A binder for the DUF2285 domain-containing protein from Alphaproteobacteria faces a mixed surface. Oily side chains lie among charged ones, on helices and loops alike, and covering the first without stranding the second away from water takes a careful fit.

The target: MANSPISDLAPDGPDLTAYDRDQMSTYLRLIDAADDGADWREAVEIIFGVDPNADLERARATYDSHLARARWISARGYQSLVWPKA

The starting design, a 72-residue minibinder with three helices: SEEAKEIGKNIIEDEGEEFARKLGIDYEAFKKVVEKNKDELVKEFIKELKNNPNEDMFDKLKRAFEKVKKRQ

Structure prediction before any mutation:
Amino acid sequence: MANSPISDLAPDGPDLTAYDRDQMSTYLRLIDAADDGADWREAVEIIFGVDPNADLERARATYDSHLARARWISARGYQSLVWPKA
Amino acid sequence: SEEAKEIGKNIIEDEGEEFARKLGIDYEAFKKVVEKNKDELVKEFIKELKNNPNEDMFDKLKRAFEKVKKRQ
């Protein structure tokens, strides 16, 4: 089971939050699962411990919001050139 | 995965100063090790993040950092 509380919906604001930092493993696992073509129901159950059959709409929202957040994090910050490549 | 690498880079940059402080190392020295070994550090950090979901993020980064340092 995950050792951090999982929100039904990931943050959608413009800044990284403490929740995002706590859930970084979750975000990475989601991205890898999606890249591997895994079924979202399996991914949400394995990664979040959420039973998609108990509440399909809520489970889908949890999956979608966290995957979208993970991809937003991937795309957002590194264009700033904080550490330019050598 | 490129997305995973970018996540790792963002975390190292956002949390690097706090990490150096917790380890008791000079932040400028930390930055030099990161700059010389960024790709390898990001790779090791992502492995730690994926393999240890219940562990504190700074412990994961510490282990990745130490592995990269040993390879120098």

Every structure and every effect on binding here is computed, not measured. Substitutions are always in the binder, and each round is compared with the current lead, which changes only when a variant does better.

Round 1 changes glutamate 3 to arginine and isoleucine 7 to lysine in the first helix. Glu3 forms a salt bridge with target Arg71, while Ile7 nestles among target Met24, Leu28, Ile73 and Ser74. Does the binder become less sticky?

Prediction: Yes, less sticky. No reliable bound arrangement emerges. Arginine may repel Arg71, and lysine probably brings charge into an oily patch.

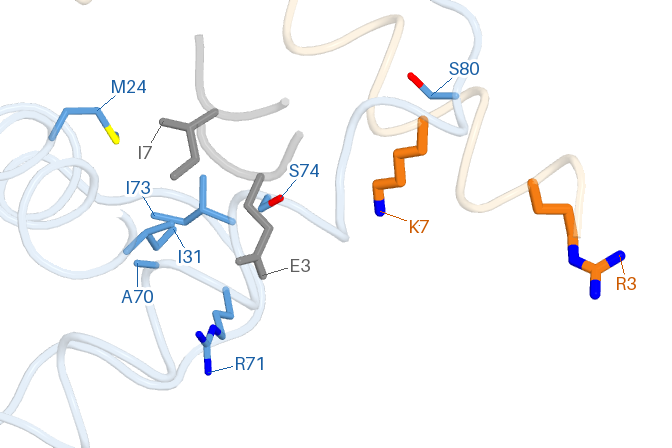
Glutamate 3 to arginine and isoleucine 7 to lysine, overlaid on the earlier pose near target Met24, Arg71 and Ile73, with old side chains gray, new ones orange and target residues blue. These views use one predicted model apiece and draw its polar contacts as dashes; some don't hold up in repeat predictions, and the text doesn't count them.

Round 2 changes glutamate 3 to phenylalanine. Besides pairing with target Arg71, Glu3 touches Ile31 and Ser74 and lies near the like-charged Asp35. Does binding go down?

Prediction: Yes, it goes down. The binder's placement becomes uncertain, suggesting that a ring cannot make up for the lost salt bridge.

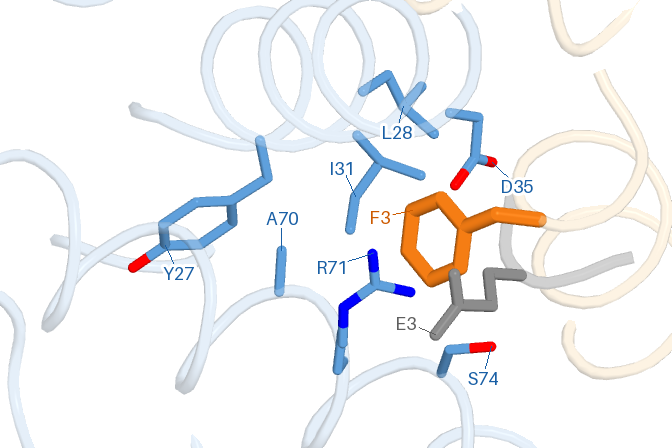
Glutamate 3 to phenylalanine, near target Ile31, Asp35 and Arg71.

Round 3 changes leucine 49 to serine and lysine 50 to methionine in the second helix. Both original residues lean on target Leu28, and Lys50 pairs with target Asp32. Tighter, looser or the same?

Prediction: Looser. There is no dependable pose to inspect, but losing either the oily contact or the charge pair could be responsible.

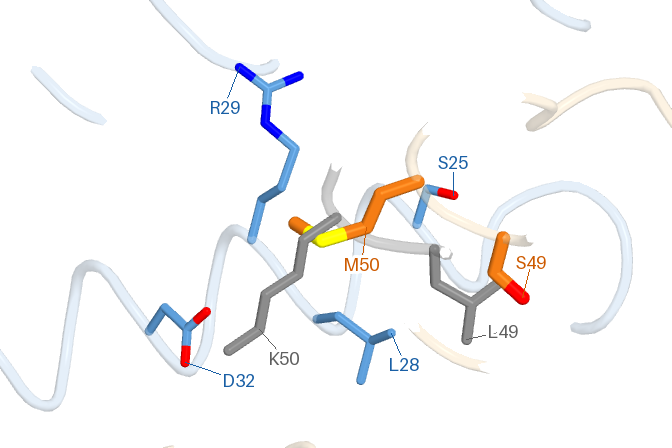
Leucine 49 to serine and lysine 50 to methionine, near target Leu28 and Asp32.

Round 4 changes lysine 60 to tryptophan, replacing a third-helix residue that hydrogen-bonds to target Ser25. What happens to binding?

Prediction: No meaningful shift. Trp60 rests against target Arg29 and the binder moves, losing backbone hydrogen bonds while its Asp14 pairs with target Arg21. The gains and losses may cancel.

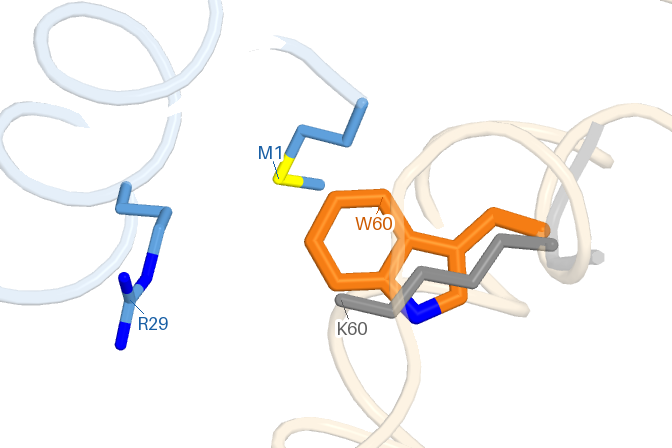
Lysine 60 to tryptophan near target Met1 and Arg29, with the old binder overlaid on the new pose.

Round 5 changes lysine 9 to glutamate and glutamate 15 to tyrosine in the first helix. Lys9 touches target Tyr78, and Glu15 pairs with target Arg21. Is this variant less sticky?

Prediction: No, about equally sticky. Glu9 has no lasting partner, but Tyr15 stays against Arg21. The binder's Glu18 takes over the salt bridge, probably cushioning the change.

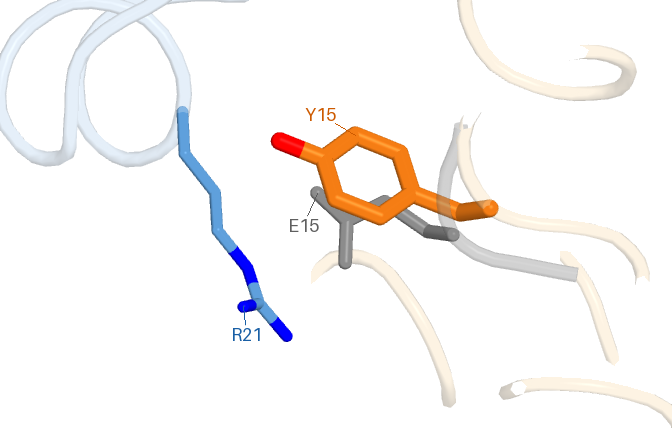
Glutamate 15 to tyrosine, beside target Arg21.

Round 6 changes isoleucine 7 to phenylalanine, in the patch formed by target Met24, Leu28, Ile73 and Ser74. Does binding drop?

Prediction: No, it rises instead. The ring leaves Leu28 and Ser74 but reaches target Tyr27, Ile31 and Ala70, plausibly filling the space between the helices better. The binder's Glu13 also pairs with target Arg76. This becomes the current lead.

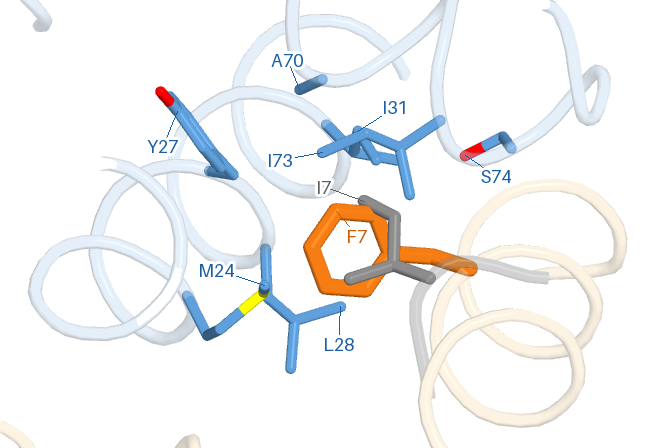
Isoleucine 7 to phenylalanine, among target Met24, Tyr27, Ile31, Ala70 and Ile73.

Round 7 changes lysine 5 to tyrosine, asparagine 10 to phenylalanine and isoleucine 11 to valine, all in the first helix. Lys5 has no regular partner, Asn10 hydrogen-bonds to target Ile73, Ser74, Arg76 and Tyr78, and Ile11 touches target Met24 and Ile73. Is binding tighter, looser or unchanged?

Prediction: Tighter. Phe10 settles against target Leu16, Ile73 and Arg76, Val11 keeps Met24, and Tyr5 stays unengaged. Burying oily surface may outweigh the lost hydrogen bonds, though no single substitution can be credited. All three pass into the current lead.

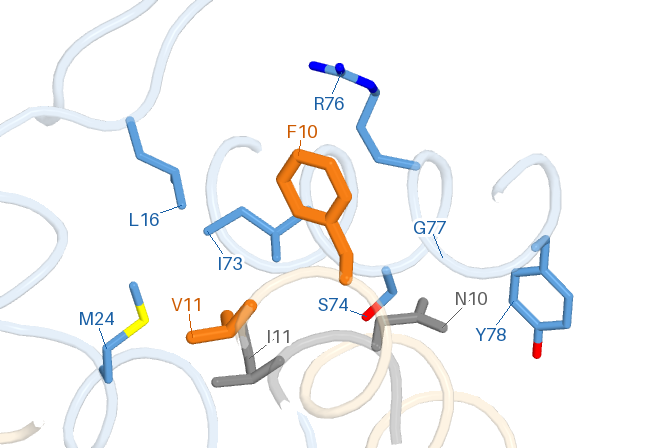
Asparagine 10 to phenylalanine and isoleucine 11 to valine, near target Leu16, Met24, Ile73 and Arg76.

Round 8 changes phenylalanine 10 to tyrosine, valine 11 to glutamate and valine 34 to isoleucine. Phe10 and Val11 cover target Leu16, Met24, Ile73 and Arg76, while Val34, in the second helix, meets target Trp83. How does binding respond?

Prediction: A large reduction. The complex has no trustworthy geometry. A charge beside Met24 is a likely culprit, but the added hydroxyl or bulkier isoleucine could contribute.

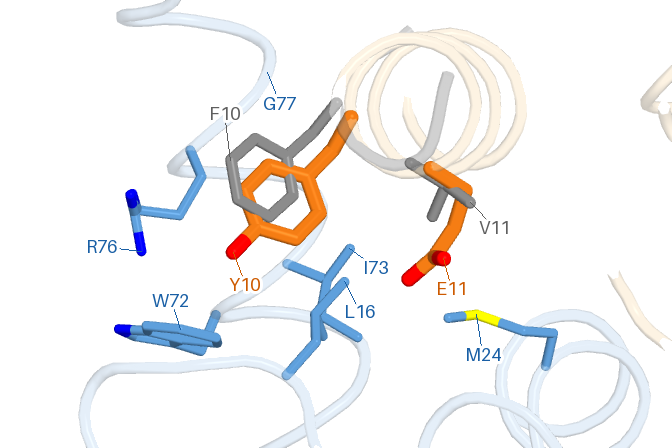
Phenylalanine 10 to tyrosine and valine 11 to glutamate, overlaid on the earlier pose near target Leu16, Met24 and Ile73.

Round 9 changes leucine 49 to isoleucine. Leu49 touches target Met24 and Leu28, and its backbone hydrogen-bonds to target Ser25. Does the binder lose stickiness?

Prediction: No, it is about as sticky. Ile49 touches the same residues, as seems reasonable for an equally oily side chain of equal size.

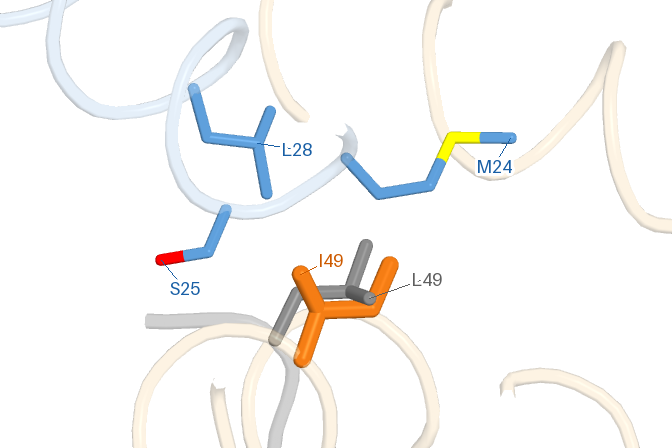
Leucine 49 to isoleucine, beside target Met24, Ser25 and Leu28.

Round 10 changes asparagine 54 to glutamine, at a loop position with no persistent target contact in the current lead. Does binding fall?

Prediction: No, it stays level. Gln54 hydrogen-bonds to the backbone of target Ala2, perhaps too near the chain's end to offer a firm hold.

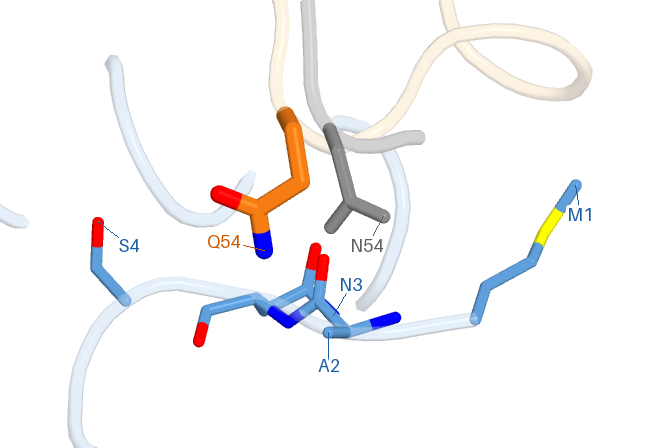
Asparagine 54 to glutamine, near target Ala2 and Asn3.

Round 11 changes asparagine 54 to aspartate and phenylalanine 58 to tyrosine. Asn54 is unengaged, and Phe58, in the third helix, lies against target Arg21. What is the verdict: tighter, looser or the same?

Prediction: The same. Asp54 only grazes target Met1 and Ala2, and Tyr58 still meets Arg21, so the chemistry apparently changes little.

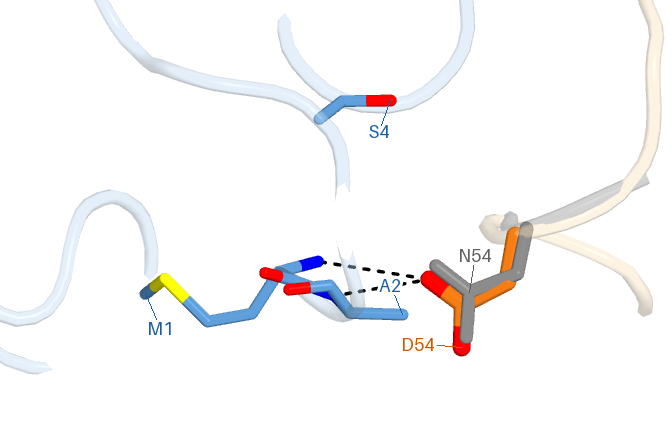
Asparagine 54 to aspartate, near target Met1, Ala2 and Ser4.

Round 12 changes lysine 9 to threonine. Lys9 now touches target Gly77 and hydrogen-bonds to its backbone. What is the effect on binding?

Prediction: No meaningful shift. Thr9 keeps the contact without the hydrogen bond, which suggests that the bond is dispensable.

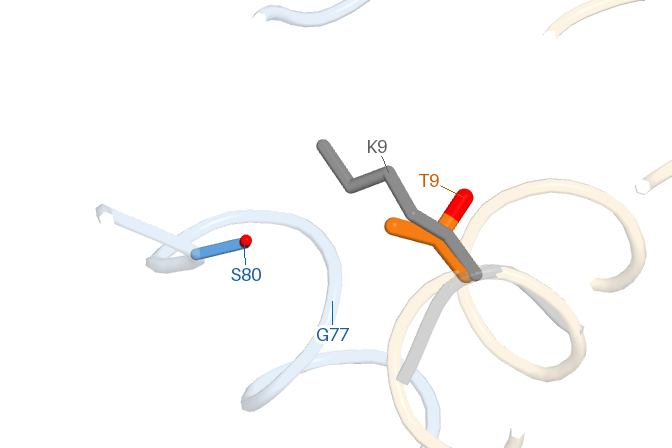
Lysine 9 to threonine, near target Gly77 and Ser80.

Round 13 changes leucine 49 to tryptophan, where the leucine sits against target Met24 and Leu28. Does the binder turn less sticky?

Prediction: Yes, far less sticky. Trp49 meets target Ser25, Leu28 and Arg29 but loses Met24, and the binder's Glu3 leaves target Ile31 and Ser74. Since isoleucine is tolerated here, the double ring is probably too bulky.

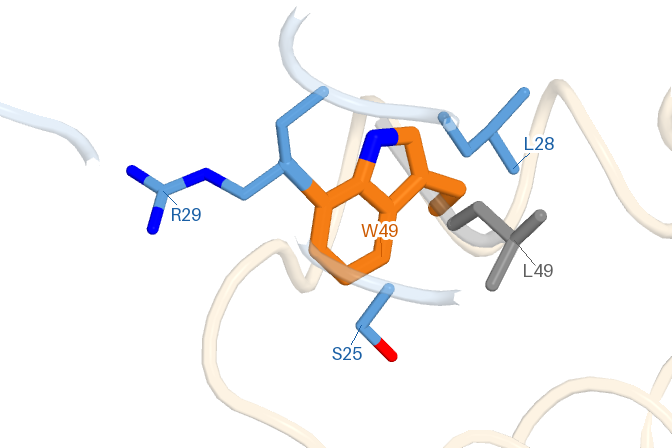
Leucine 49 to tryptophan near target Ser25, Leu28 and Arg29, with the old binder overlaid on the new pose.

Round 14 changes phenylalanine 7 to isoleucine and lysine 60 to alanine. Phe7 occupies the patch around target Met24, Tyr27 and Ile73, and Lys60 hydrogen-bonds to target Ser25. Does binding decline?

Prediction: No, it holds level. Ala60 loses contact, while Ile7 sits among target Leu28, Ile31, Ala70, Ile73 and Ser74. The contacts do not explain why undoing an earlier gain costs so little, though the neighboring binder residues have changed since then.

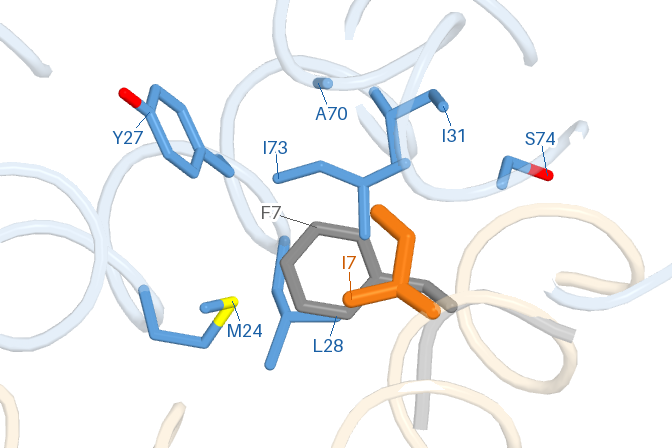
Phenylalanine 7 to isoleucine, among target Leu28, Ile31, Ala70 and Ile73.

Round 15 changes lysine 9 to phenylalanine and glutamate 13 to tryptophan in the first helix. Lys9 meets target Gly77, while Glu13 hydrogen-bonds to target Ser80 and touches Val82. Tighter, looser or no different?

Prediction: About the same. Phe9 touches target Gly77, Ser80 and Leu81, and Trp13 reaches target Ser80 and Lys85. The binder's Phe30 and Lys31 let go of target Trp83, possibly offsetting the gains.

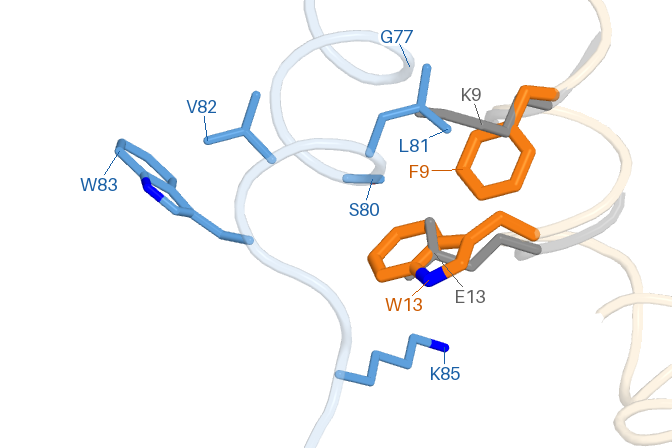
Lysine 9 to phenylalanine and glutamate 13 to tryptophan, near target Gly77, Ser80, Leu81 and Lys85.

Round 16 changes glutamate 13 to isoleucine and lysine 50 to arginine. Glu13 meets Ser80 and Val82 in the target's loop, and Lys50 pairs with target Asp32. What is the binding outcome?

Prediction: A large improvement. Ile13 tucks against target Leu81 and Trp83, and Arg50 preserves the salt bridge. The binder's Glu35 also hydrogen-bonds to Trp83, and its Lys38 reaches Leu81. A compact oily side chain may suit this loop better than glutamate or tryptophan, although arginine could share the credit. Both substitutions join the current lead.

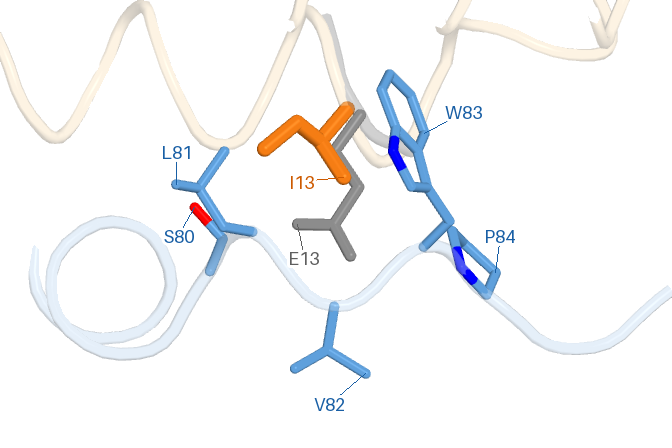
Glutamate 13 to isoleucine, beside target Leu81, Val82 and Trp83.

Round 17 changes phenylalanine 7 to glutamine, arginine 50 to phenylalanine and proline 53 to serine. Phe7 sits amid target Met24, Tyr27, Ile31 and Ile73, Arg50 pairs with target Asp32, and Pro53, in a loop, brushes target Ser25. Is the binder less sticky afterward?

Prediction: Yes, much less sticky. No convincing bound structure appears. A polar group in the oily patch, a broken charge pair and a looser loop are all possible causes.

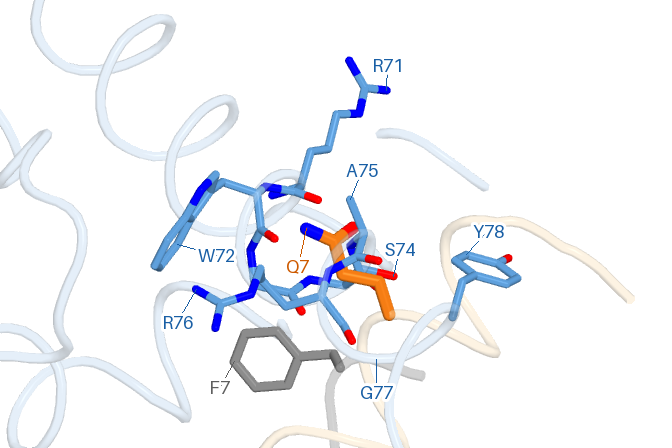
Phenylalanine 7 to glutamine, overlaid on the earlier pose near target Ile73 and Ser74.

The best design overall comes from round 16 and is predicted to bind far better than the start. It carries lysine 5 to tyrosine, isoleucine 7 to phenylalanine, asparagine 10 to phenylalanine, isoleucine 11 to valine, glutamate 13 to isoleucine and lysine 50 to arginine.

Its sequence: SEEAYEFGKFVIIDEGEEFARKLGIDYEAFKKVVEKNKDELVKEFIKELRNNPNEDMFDKLKRAFEKVKKRQ

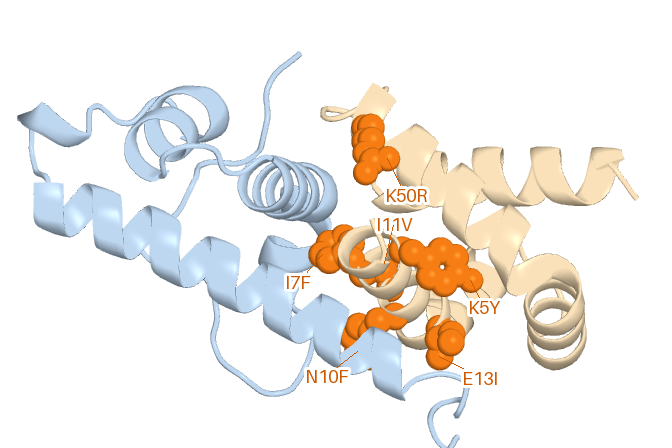
The whole final complex, with the target pale blue, the binder pale orange and side chains that differ from the start as orange spheres.

The predictions favor an oily face along the binder's first helix. Position 7 calls for a hydrophobic side chain between the target's helices, with phenylalanine better than isoleucine in one setting and apparently comparable in another. Beside it, the favored design puts phenylalanine at 10 against target Leu16 and Ile73, valine at 11 against target Met24, and isoleucine at 13 against target Leu81 and Trp83, though each arrives with other substitutions. On the second helix, position 49 suits leucine or isoleucine, and positions 27, 30, 31, 34 and 35 gather around target Trp83.

Around this core, the predictions favor complementary charges: glutamate at 3 for target Arg71, and arginine or lysine at 50 for target Asp32. Binder positions 9, 15, 54, 58 and 60 tolerate the changes tried without benefiting. The changes to avoid appear to be charged or polar side chains at 7 and 11, tryptophan or perhaps serine at 49, and oily replacements for the charges at 3 and 50.